User: The target is a cation transporter from Gammaproteobacteria: MTEITVNGMTCTSCATHVKDALEKIPGVNAAVVSYPESRAQVMADTAVSHNQLLAAIAALGYQGSIRVGEFKDEPKIRDALECAGVHIALIGSGG

The starting antibody Fv, numbered sequentially along each chain, is: VH: QVQLVQSGAEVKKPGASVKVSCKASGYTISNRKIHWVRQAPGQGLEWIGEFVAFFDYTNYNEKFKSKATMTVDTSTNTAYMELSSLRSEDTAVYYCASGSRGLDGELTYYWGQGTLVTVSS VL: DIQMTQSPSSLSASVGDRVTITCSASSSVDDIYWYQQKPGKAPKLLIYDTSKLASGVPSRFSGSGSGTDYTFTISSLQPEDIATYYCQQDDDYPWTFGQGTKVEIK

This is the structural model for those sequences.
């Protein structure tokens, strides 16, 4: 199990897209992404590298870092309307 | 090989509760995302919710939040869904399902065979 | 909630015919999934990530589309393809399915 801090998400829709991107990585069994906690939890085969997970997050325009020990980040809270607008634009251009 | 085997059909009266089981073999259910889906007779599919026991994570469709409770027993590798305050509109086949993406990138979904819950007065 | 609308709701075609089912989302989604359900059976995943065939699924099945408009095609209908077909989105919660398309043989 791998825990990742995900900065730059602004709503639950952003978290759903991060979850979808992670779950499309070969060997990922499950991903749970929390916008309020700026956190992704990933259950994956041991062959899946941390770099693969971080690259998927970066491709969506967010910043990921692997959590170690009792690491705590201040939560980032943004308007749900802004996330919906920004996310739609990124999805259209990326895919 | 992965299998999801569900408990047998149930007949209940309105107001009763029912607990449907979904026993997994071929993988550990607690570290997988498990979905519950229902299908009323002659109707389409309706998502009830998902959970991952290892992360202590549940996500219910708002329509079912006061109706359904999803749990797991890790010692028996079995997921459960309890439906409370049954009404005739809850008559449906209830499915558990779990997907995984292999190292080859292929998505596989495993479905239980379904459990018919009939609610009649 | 994202509504998924399938068309047609039912169809009848001959063996060997090309069958096309459409799925329209009420708002843009990244990918959709197609399921086959035969009477008395659980749904079976046929197409994932819009266009990728699930393991063991015959190549006569295909999917395409983007945004709000998606298409599922059976290039040459076979007798064993009698079933109801559902599209599904997982882009936003709750997961939603199309109402289904029942396919029958003339």
């Amino acid at each position: 199990m791998t825990e990742i801090t995900v900065n730059g998400m602004t709503c639950t829709s952003c978290a759903t897209h991060v979850k979808d991107a992670l779950e499309k990585i070969p060997g990922v069994n499950a991903a749970v992404v929390s916008y309020p906690e700026s956190r992704a939890q990933v259950m994956a085969d041991t062959a899946v590298s941390h770099n693969q997970l971080l690259a998927a997050i970066a491709a969506l325009g967010y910043q990921g870092s692997i959590r170690v020990g009792e690491f705590k980040d201040e939560p980032k809270i943004r308007d749900a309307l802004e996330c919906a607008g920004v996310h739609i634009a990124l999805i259209g251009s990326g895919g | 090989q992965v299998q999801l085997v569900q408990s047998g059909a149930e007949v209940k009266k309105p107001g009763a509760s029912v607990k449907v089981s979904c026993k997994a073999s071929g993988y550990t259910i607690s570290n997988r995302k498990i979905h519950w889906v229902r299908q009323a007779p002659g109707q389409g599919l309706e998502w009830i919710g998902e959970f991952v026991a290892f992360f202590d994570y549940t996500n219910y469709n708002e329509k079912f939040k006061s109706k359904a409770t999803m749990t797991v027993d890790t010692s028996t590798n079995t997921a459960y869904m309890e439906l409370s305050s049954l009404r005739s509109e809850d008559t449906a086949v209830y499915y558990c399902a779990s997907g995984s993406r292999g190292l080859d990138g292929e998505l596989t979904y495993y479905w239980g065979q379904g459990t018919l819950v009939t609610v009649s007065s | 909630d994202i509504q998924m609308t399938q068309s047609p709701s039912s169809l009848s075609a001959s063996v060997g015919d090309r069958v096309t089912i459409t799925c329209s989302a009420s708002s843009s989604v990244d990918d959709i999934y197609w399921y086959q359900q035969k009477p008395g059976k659980a749904p079976k995943l046929l197409i994932y990530d819009t266009s990728k065939l699930a393991s063991g699924v015959p190549s006569r099945f295909s999917g395409s589309g983007s945004g709000t408009d998606y298409t599922f095609t059976i290039s040459s209908l076979q007798p064993e393809d009698i079933a109801t077909y559902y599209c599904q989105q997982d882009d936003d919660y709750p997961w939603t399915f199309g109402q289904g398309t029942k396919v029958e043989i003339k």

Expert: All structures here, and all judgments of whether binding rises, falls or holds, are computed rather than measured.

User: What happens with VH Phe55 to Leu, VL Asp49 to Trp and VL Asp91 to Ser?

Expert: VH Phe55 rests against target Met1, Val32, Gln41, Val42 and Met43. VL Asp49 grazes target Lys24, and VL Asp91 sits near the similarly charged target Asp20. The variant underperforms in silico, so the starting design remains the parent, the best design so far. VH Leu55 loses target Met1 and Val42, VL Trp49 leans on Lys24, and VL Ser91 brushes target Thr16. VH Leu103 also leaves target Gly27. Lost packing may outweigh the relief of charge repulsion.

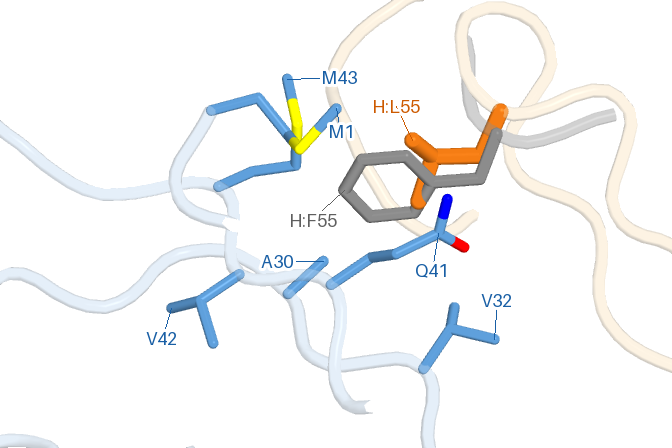
VH Phe55 to Leu, with the old side chain gray, the new one orange, and target residues including Met1, Val32 and Met43 blue. Dashes in these pictures mark polar contacts in a single prediction; the text follows the consensus of the predictions, so the two can differ.

User: And VH Phe55 to Val, Arg101 to Asp and Gly105 to Val?

Expert: Phe55 covers the largely hydrophobic patch around target Val32. In CDR-H3, Arg101 touches target Lys24 and Pro26 and hydrogen-bonds to the backbone of target Glu23 and Gly27, while Gly105 skims Pro26. The predicted loss is large. No reliable binding arrangement emerges, so contacts cannot explain it.

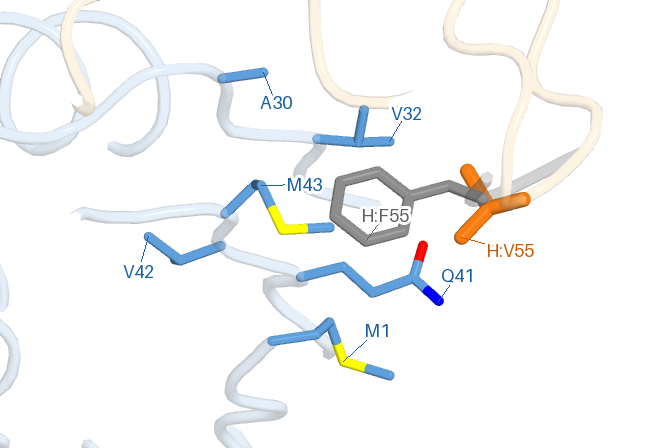
VH Phe55 to Val, overlaid on the parent's pose beside target Met1, Val32 and Met43.

User: What about VH Arg32 to His, VH Phe55 to Leu and VL Asp91 to Ser?

Expert: VH Arg32, in CDR-H1, touches and hydrogen-bonds to target Asn29; the other two face the hydrophobic patch and target Asp20. This outperforms the parent in silico and replaces it. VH His32 keeps the packing without the bond, VH Leu55 loses only target Val42, and VH Lys33 gains contact with target Ala30. VL Ser91 plausibly eases repulsion from Asp20. Two substitutions also appeared in the first step, so adding His32 or omitting VL Trp49 presumably makes the difference.

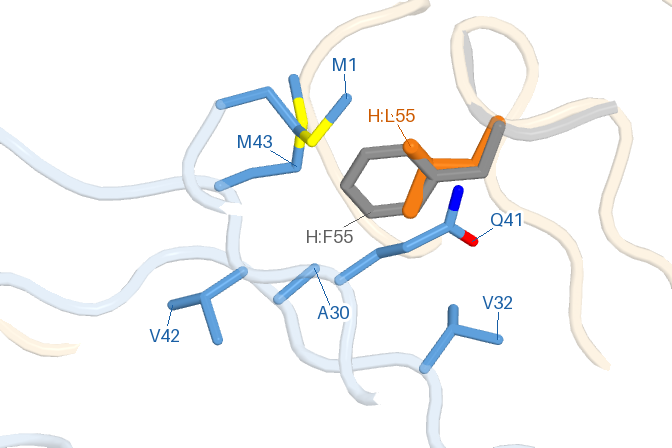
VH Phe55 to Leu beside target Met1, Val32, Gln41 and Met43.

User: How does VL Asp90 to Pro fare?

Expert: This CDR-L3 aspartate also lies near target Asp20. The substitution is expected to enhance affinity and is kept. Pro90 only brushes target Lys19, but the backbone of VL Ser91 now hydrogen-bonds to that lysine. Proline probably helps by removing a repelling charge, and perhaps by shaping the loop.

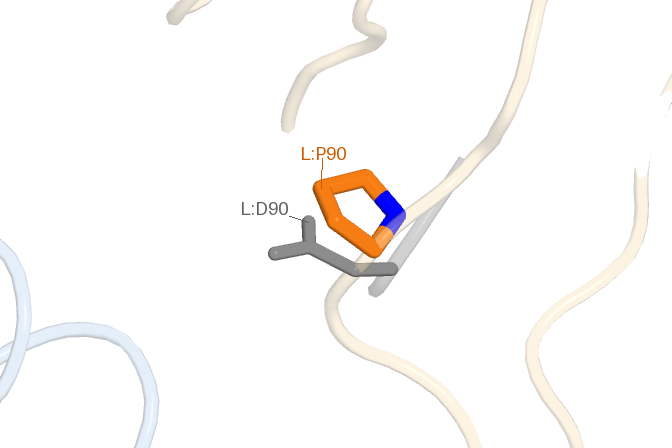
VL Asp90 to Pro, with no target residue close enough to draw.

User: What about VH Ser100 to Tyr, VL Asp49 to Trp and VL Trp95 to Tyr?

Expert: VL Asp49 grazes target Lys24, and the other two have no lasting target contact. The combination underperforms badly in silico. Its placement on the target is uncertain, leaving the cause unknown.

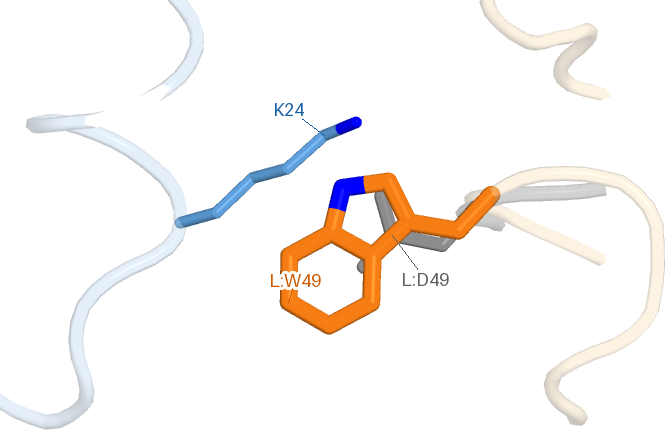
VL Asp49 to Trp, overlaid on the parent's pose near target Lys24.

User: And VH Leu55 to Met, Gly99 to Asp and Ser100 to Gly?

Expert: Leu55 contacts target Met1, Val32, Gln41 and Met43, Gly99 skims target Asn29, and Ser100 has no steady partner. This step is expected to reduce affinity sharply. Met55 adds target Val42, but hydrogen bonds disappear between VH Lys33 and the target Ala31 backbone, and between VL Ser91 and target Lys19. Lys33 also approaches the positive Lys19. These disturbances may cost more than the extra packing provides.

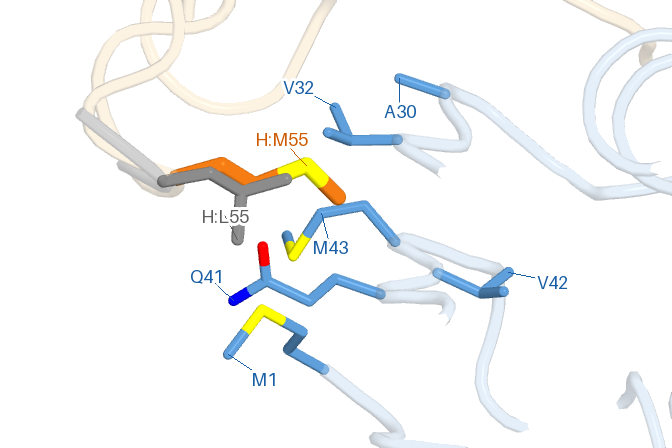
VH Leu55 to Met among target Met1, Val32, Val42 and Met43.

User: What follows from VH Leu55 to Asn, Gly102 to Gln and Gly105 to Lys?

Expert: Leu55 occupies the hydrophobic patch, Gly102 shares a backbone hydrogen bond with target Gly27, and Gly105 grazes target Pro26. The result is a large predicted loss. Asn55 trades its packing for a hydrogen bond to target Gln41, Gln102 loses the backbone bond, and Lys105 finds no partner. VH Lys33 and VL Ser91 suffer as in the previous step, suggesting damage spread across the interface.

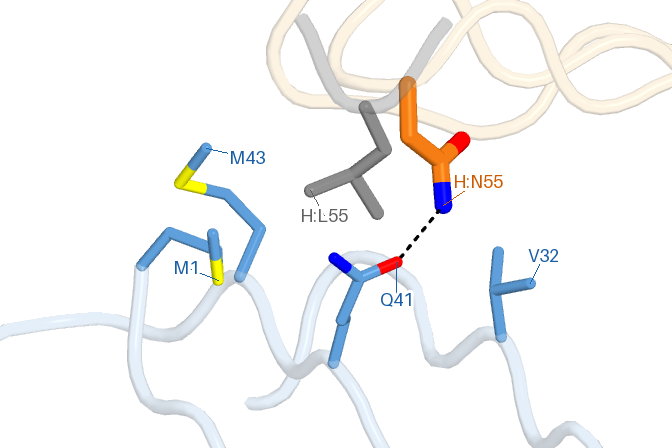
VH Leu55 to Asn near target Met1, Val32, Gln41 and Met43.

User: What does VH Leu103 to Arg do?

Expert: Leu103, in CDR-H3, lies against target Gly27, Asp45 and Ala47. Arginine underperforms in silico. It forms a salt bridge with Asp45, but the packing goes, as does the bond from VL Ser91 to target Lys19. Charges must shed water to pair, so the bridge may not repay the lost nonpolar contact.

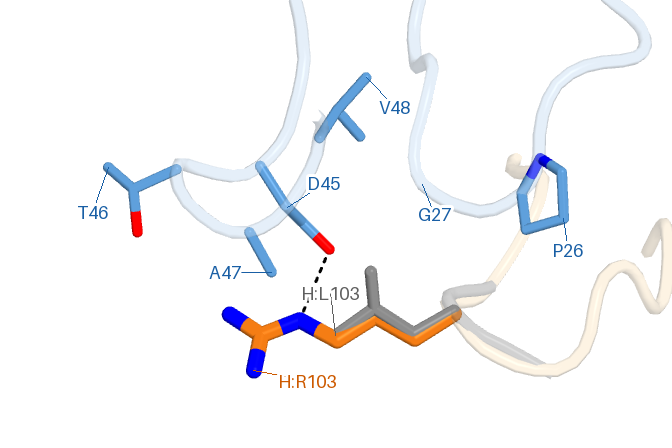
VH Leu103 to Arg beside target Gly27, Asp45 and Ala47.

User: And VH Asn31 to Ser, Leu103 to Phe and Gly105 to Pro?

Expert: Asn31 contacts target Met43, Leu103 has the packing just described, and Gly105 skims target Pro26. Predicted affinity falls steeply. Ser31 and Pro105 make only glancing contacts, and Phe103 has no steady one. Despite new contacts at target Asn29 and Ala30, VH Arg101 loses its bond to target Glu23, VH Gly102 its bond to target Gly27, and VH Phe54 its contact with target Met1. The bulky ring and rigid proline may together distort CDR-H3.

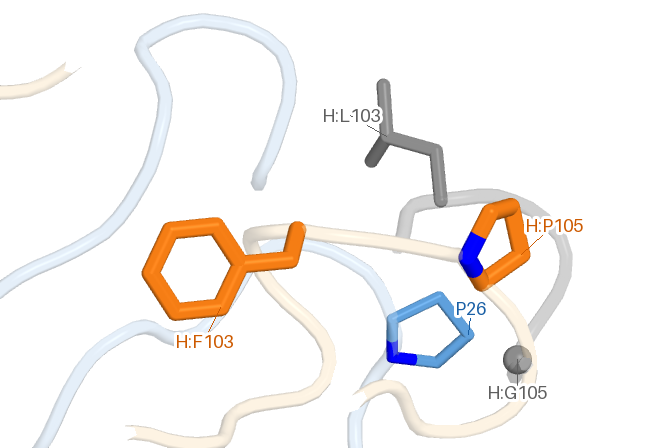
VH Leu103 to Phe and Gly105 to Pro near target Pro26, with the parent overlaid on the new pose.

User: How about VH Glu106 to Gln with VL Trp95 to Tyr?

Expert: Neither original residue touches the target consistently. The pair gives a predicted gain and is carried forward. VL Tyr95 hydrogen-bonds to target Lys19, while VH Gln106 remains out of contact. Tyrosine's hydroxyl can accept a bond from lysine, a plausible explanation, although removing the glutamate's charge could also contribute.

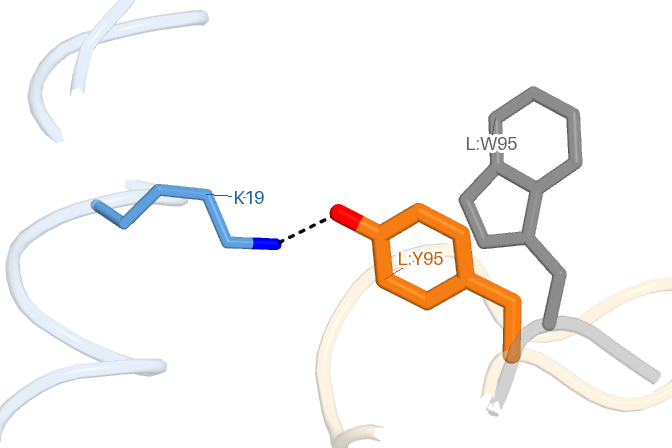
VL Trp95 to Tyr beside target Lys19.

User: What about VH Ser100 to Tyr, VH Thr108 to Lys and VL Asp30 to Pro?

Expert: Both VH residues lack steady contacts, and VL Asp30, in CDR-L1, sits near target Asp20. The variant outperforms in silico and becomes the parent. VH Tyr100 settles against target Asn29, VH Lys108 has no partner, and VL Pro30 just reaches Asp20. VH Arg101 exchanges its bond to target Glu23 for a backbone bond with target Val28. Reduced repulsion and added packing could both help, but neither is isolated.

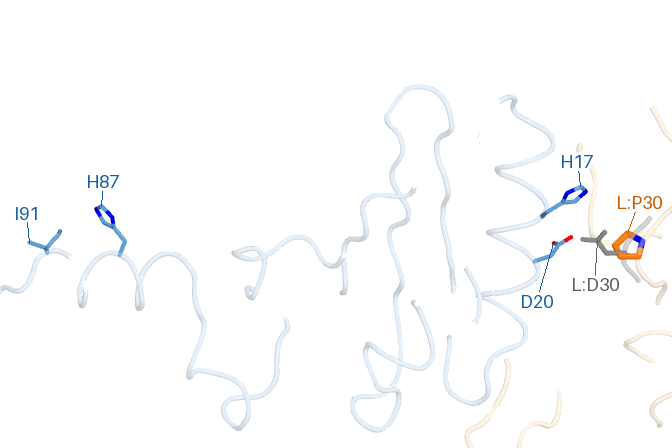
VL Asp30 to Pro near target His17, Asp20, His87 and Ile91.

User: What does VL Asp49 to Trp do alone?

Expert: This CDR-L2 aspartate still grazes target Lys24. Predicted affinity is about the same, and the parent stays. Trp49 lies against Lys24, while CDR-H3 gains some contacts and loses others, including the bond from VH Gly102 to target Gly27. The effects may cancel. Tryptophan here therefore need not explain the earlier losses by itself.

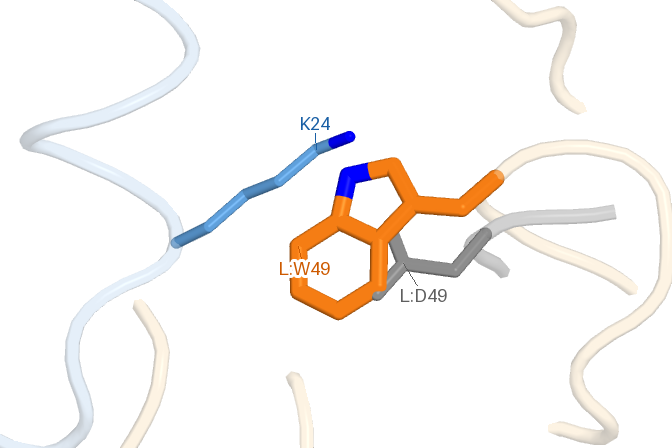
VL Asp49 to Trp beside target Lys24.

User: And VH Arg101 to Trp, VH Leu103 to Asn and VL Asp49 to Trp?

Expert: VH Arg101 touches target Lys24 and pairs its backbone with target Gly27 and Val28. VH Leu103 contacts target Gly27 and Asp45, and VL Asp49 skims Lys24. A large loss is predicted. VH Trp101 spreads across target Lys24 through Val28, and VL Trp49 meets Lys24, but VH Asn103 disengages. VH Tyr100 loses its packing and VH Gly102 its backbone bond. Since Trp49 alone is neutral, the VH substitutions are the likelier cause.

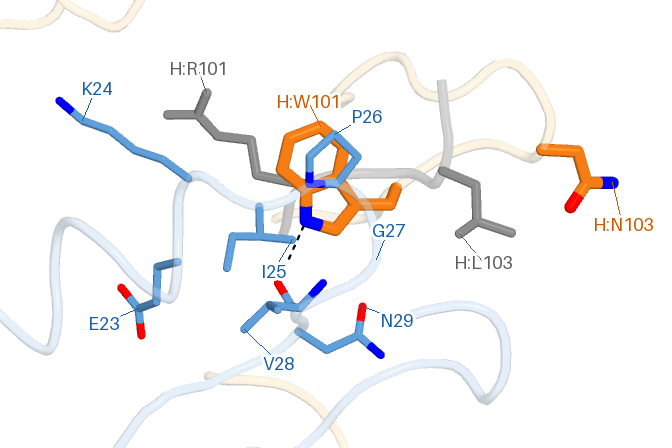
VH Arg101 to Trp and Leu103 to Asn along target Glu23 through Asn29.

User: What happens with VH Arg101 to Val, VH Gly105 to Asp and VL Pro30 to Ile?

Expert: VH Arg101 holds the target backbone as before, while VH Gly105 and VL Pro30 brush target Pro26 and Asp20, respectively. This is expected to reduce affinity greatly. The pose shifts: VH Val101 bonds to the backbone of target Phe71 and Asp73, VH Asp105 pairs with target Lys72, and VL Ile30 meets target Arg67. These apparently cannot replace the lost bonds to target Gly27, Lys19 and Asp20.

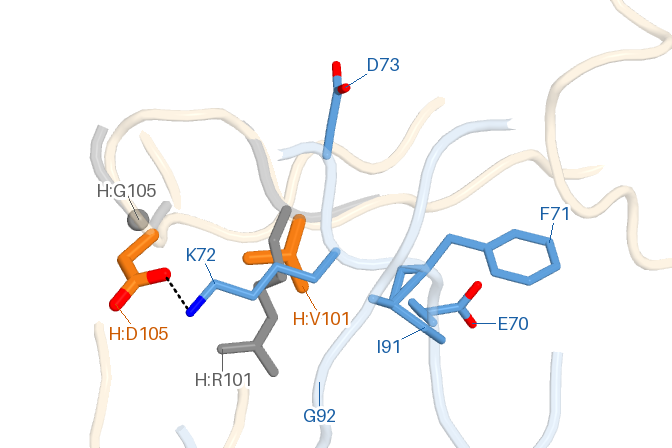
VH Arg101 to Val and Gly105 to Asp near target Phe71, Lys72 and Asp73, with the parent overlaid on the new pose.

User: How does VL Ile32 to Val fare?

Expert: This CDR-L1 residue has no lasting target contact. The variant ties in silico and is not kept. Valine makes no steady contact either, so the missing methyl group probably matters little.

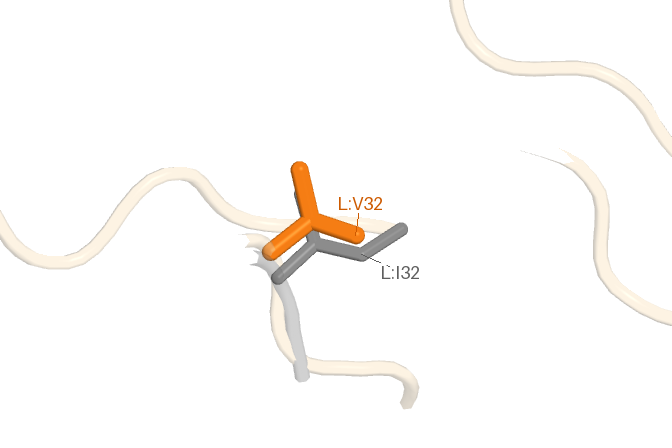
VL Ile32 to Val, with no target residue near enough to show.

User: And VH Val52 to Leu, Leu55 to Ile and Gly102 to Ser?

Expert: In CDR-H2, Val52 lightly touches target Ala30, Val32 and Met43, and Leu55 covers the hydrophobic patch. Gly102 bonds to target Gly27. Expected affinity is essentially unchanged, so the parent stands. Leu52 sits more closely on Ala30 and Met43, perhaps offsetting Ile55's loss of target Met1 and Met43. Ser102 preserves the backbone bond.

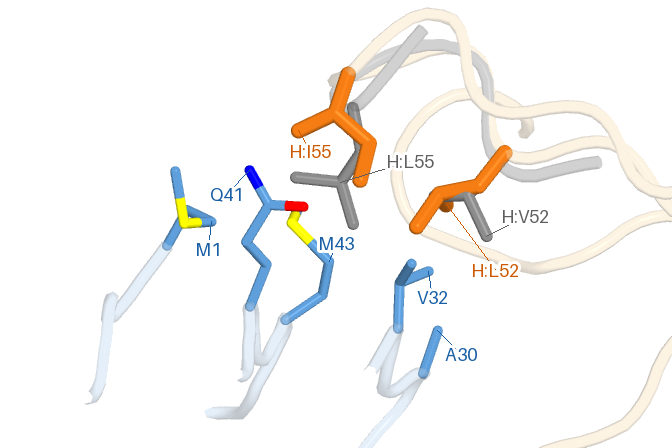
VH Leu55 to Ile and Val52 to Leu beside target Met1, Ala30, Val32 and Met43.

User: Which design is best overall?

Expert: The current parent far outperforms the start in silico, with a confidently predicted interface. It carries VH His32, Leu55, Tyr100, Gln106 and Lys108, and VL Pro30, Pro90, Ser91 and Tyr95: VH: QVQLVQSGAEVKKPGASVKVSCKASGYTISNHKIHWVRQAPGQGLEWIGEFVAFLDYTNYNEKFKSKATMTVDTSTNTAYMELSSLRSEDTAVYYCASGYRGLDGQLKYYWGQGTLVTVSS VL: DIQMTQSPSSLSASVGDRVTITCSASSSVPDIYWYQQKPGKAPKLLIYDTSKLASGVPSRFSGSGSGTDYTFTISSLQPEDIATYYCQQPSDYPYTFGQGTKVEIK

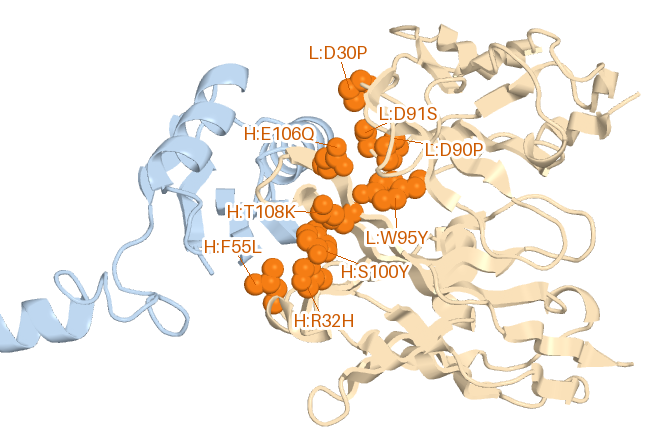
The final complex, with the target pale blue, the binder pale orange, and side chains that differ from the start as orange spheres.

User: What does this target want from a binder?

Expert: The predictions favor hydrophobic or aromatic side chains at VH 54, 55 and 57 over target Met1, Val32 and Met43. They favor a CDR-H3 whose backbone at VH 101 and 102 pairs with target Gly27 and Val28, with a small residue at 102, flanked by Tyr100 and Leu103 for packing. The best model also keeps salt bridges from VH Lys33 to target Glu23 and from VL Asp31 to target Lys24.

Near target Asp20, the predictions prefer uncharged residues to aspartate at VL 30, 90 and 91, though only position 90 is tested alone. Target Lys19 is best served by hydrogen-bond partners: VL Tyr93, Tyr95 and the Ser91 backbone.

They disfavor trading the packing of VH Leu103 for a salt bridge, or disturbing the bond from VH Lys33 to target Ala31. Every step altering VH Arg101 or Gly105 brings a large predicted loss, though always alongside other substitutions. A new contact seems to help most when the surrounding ones survive.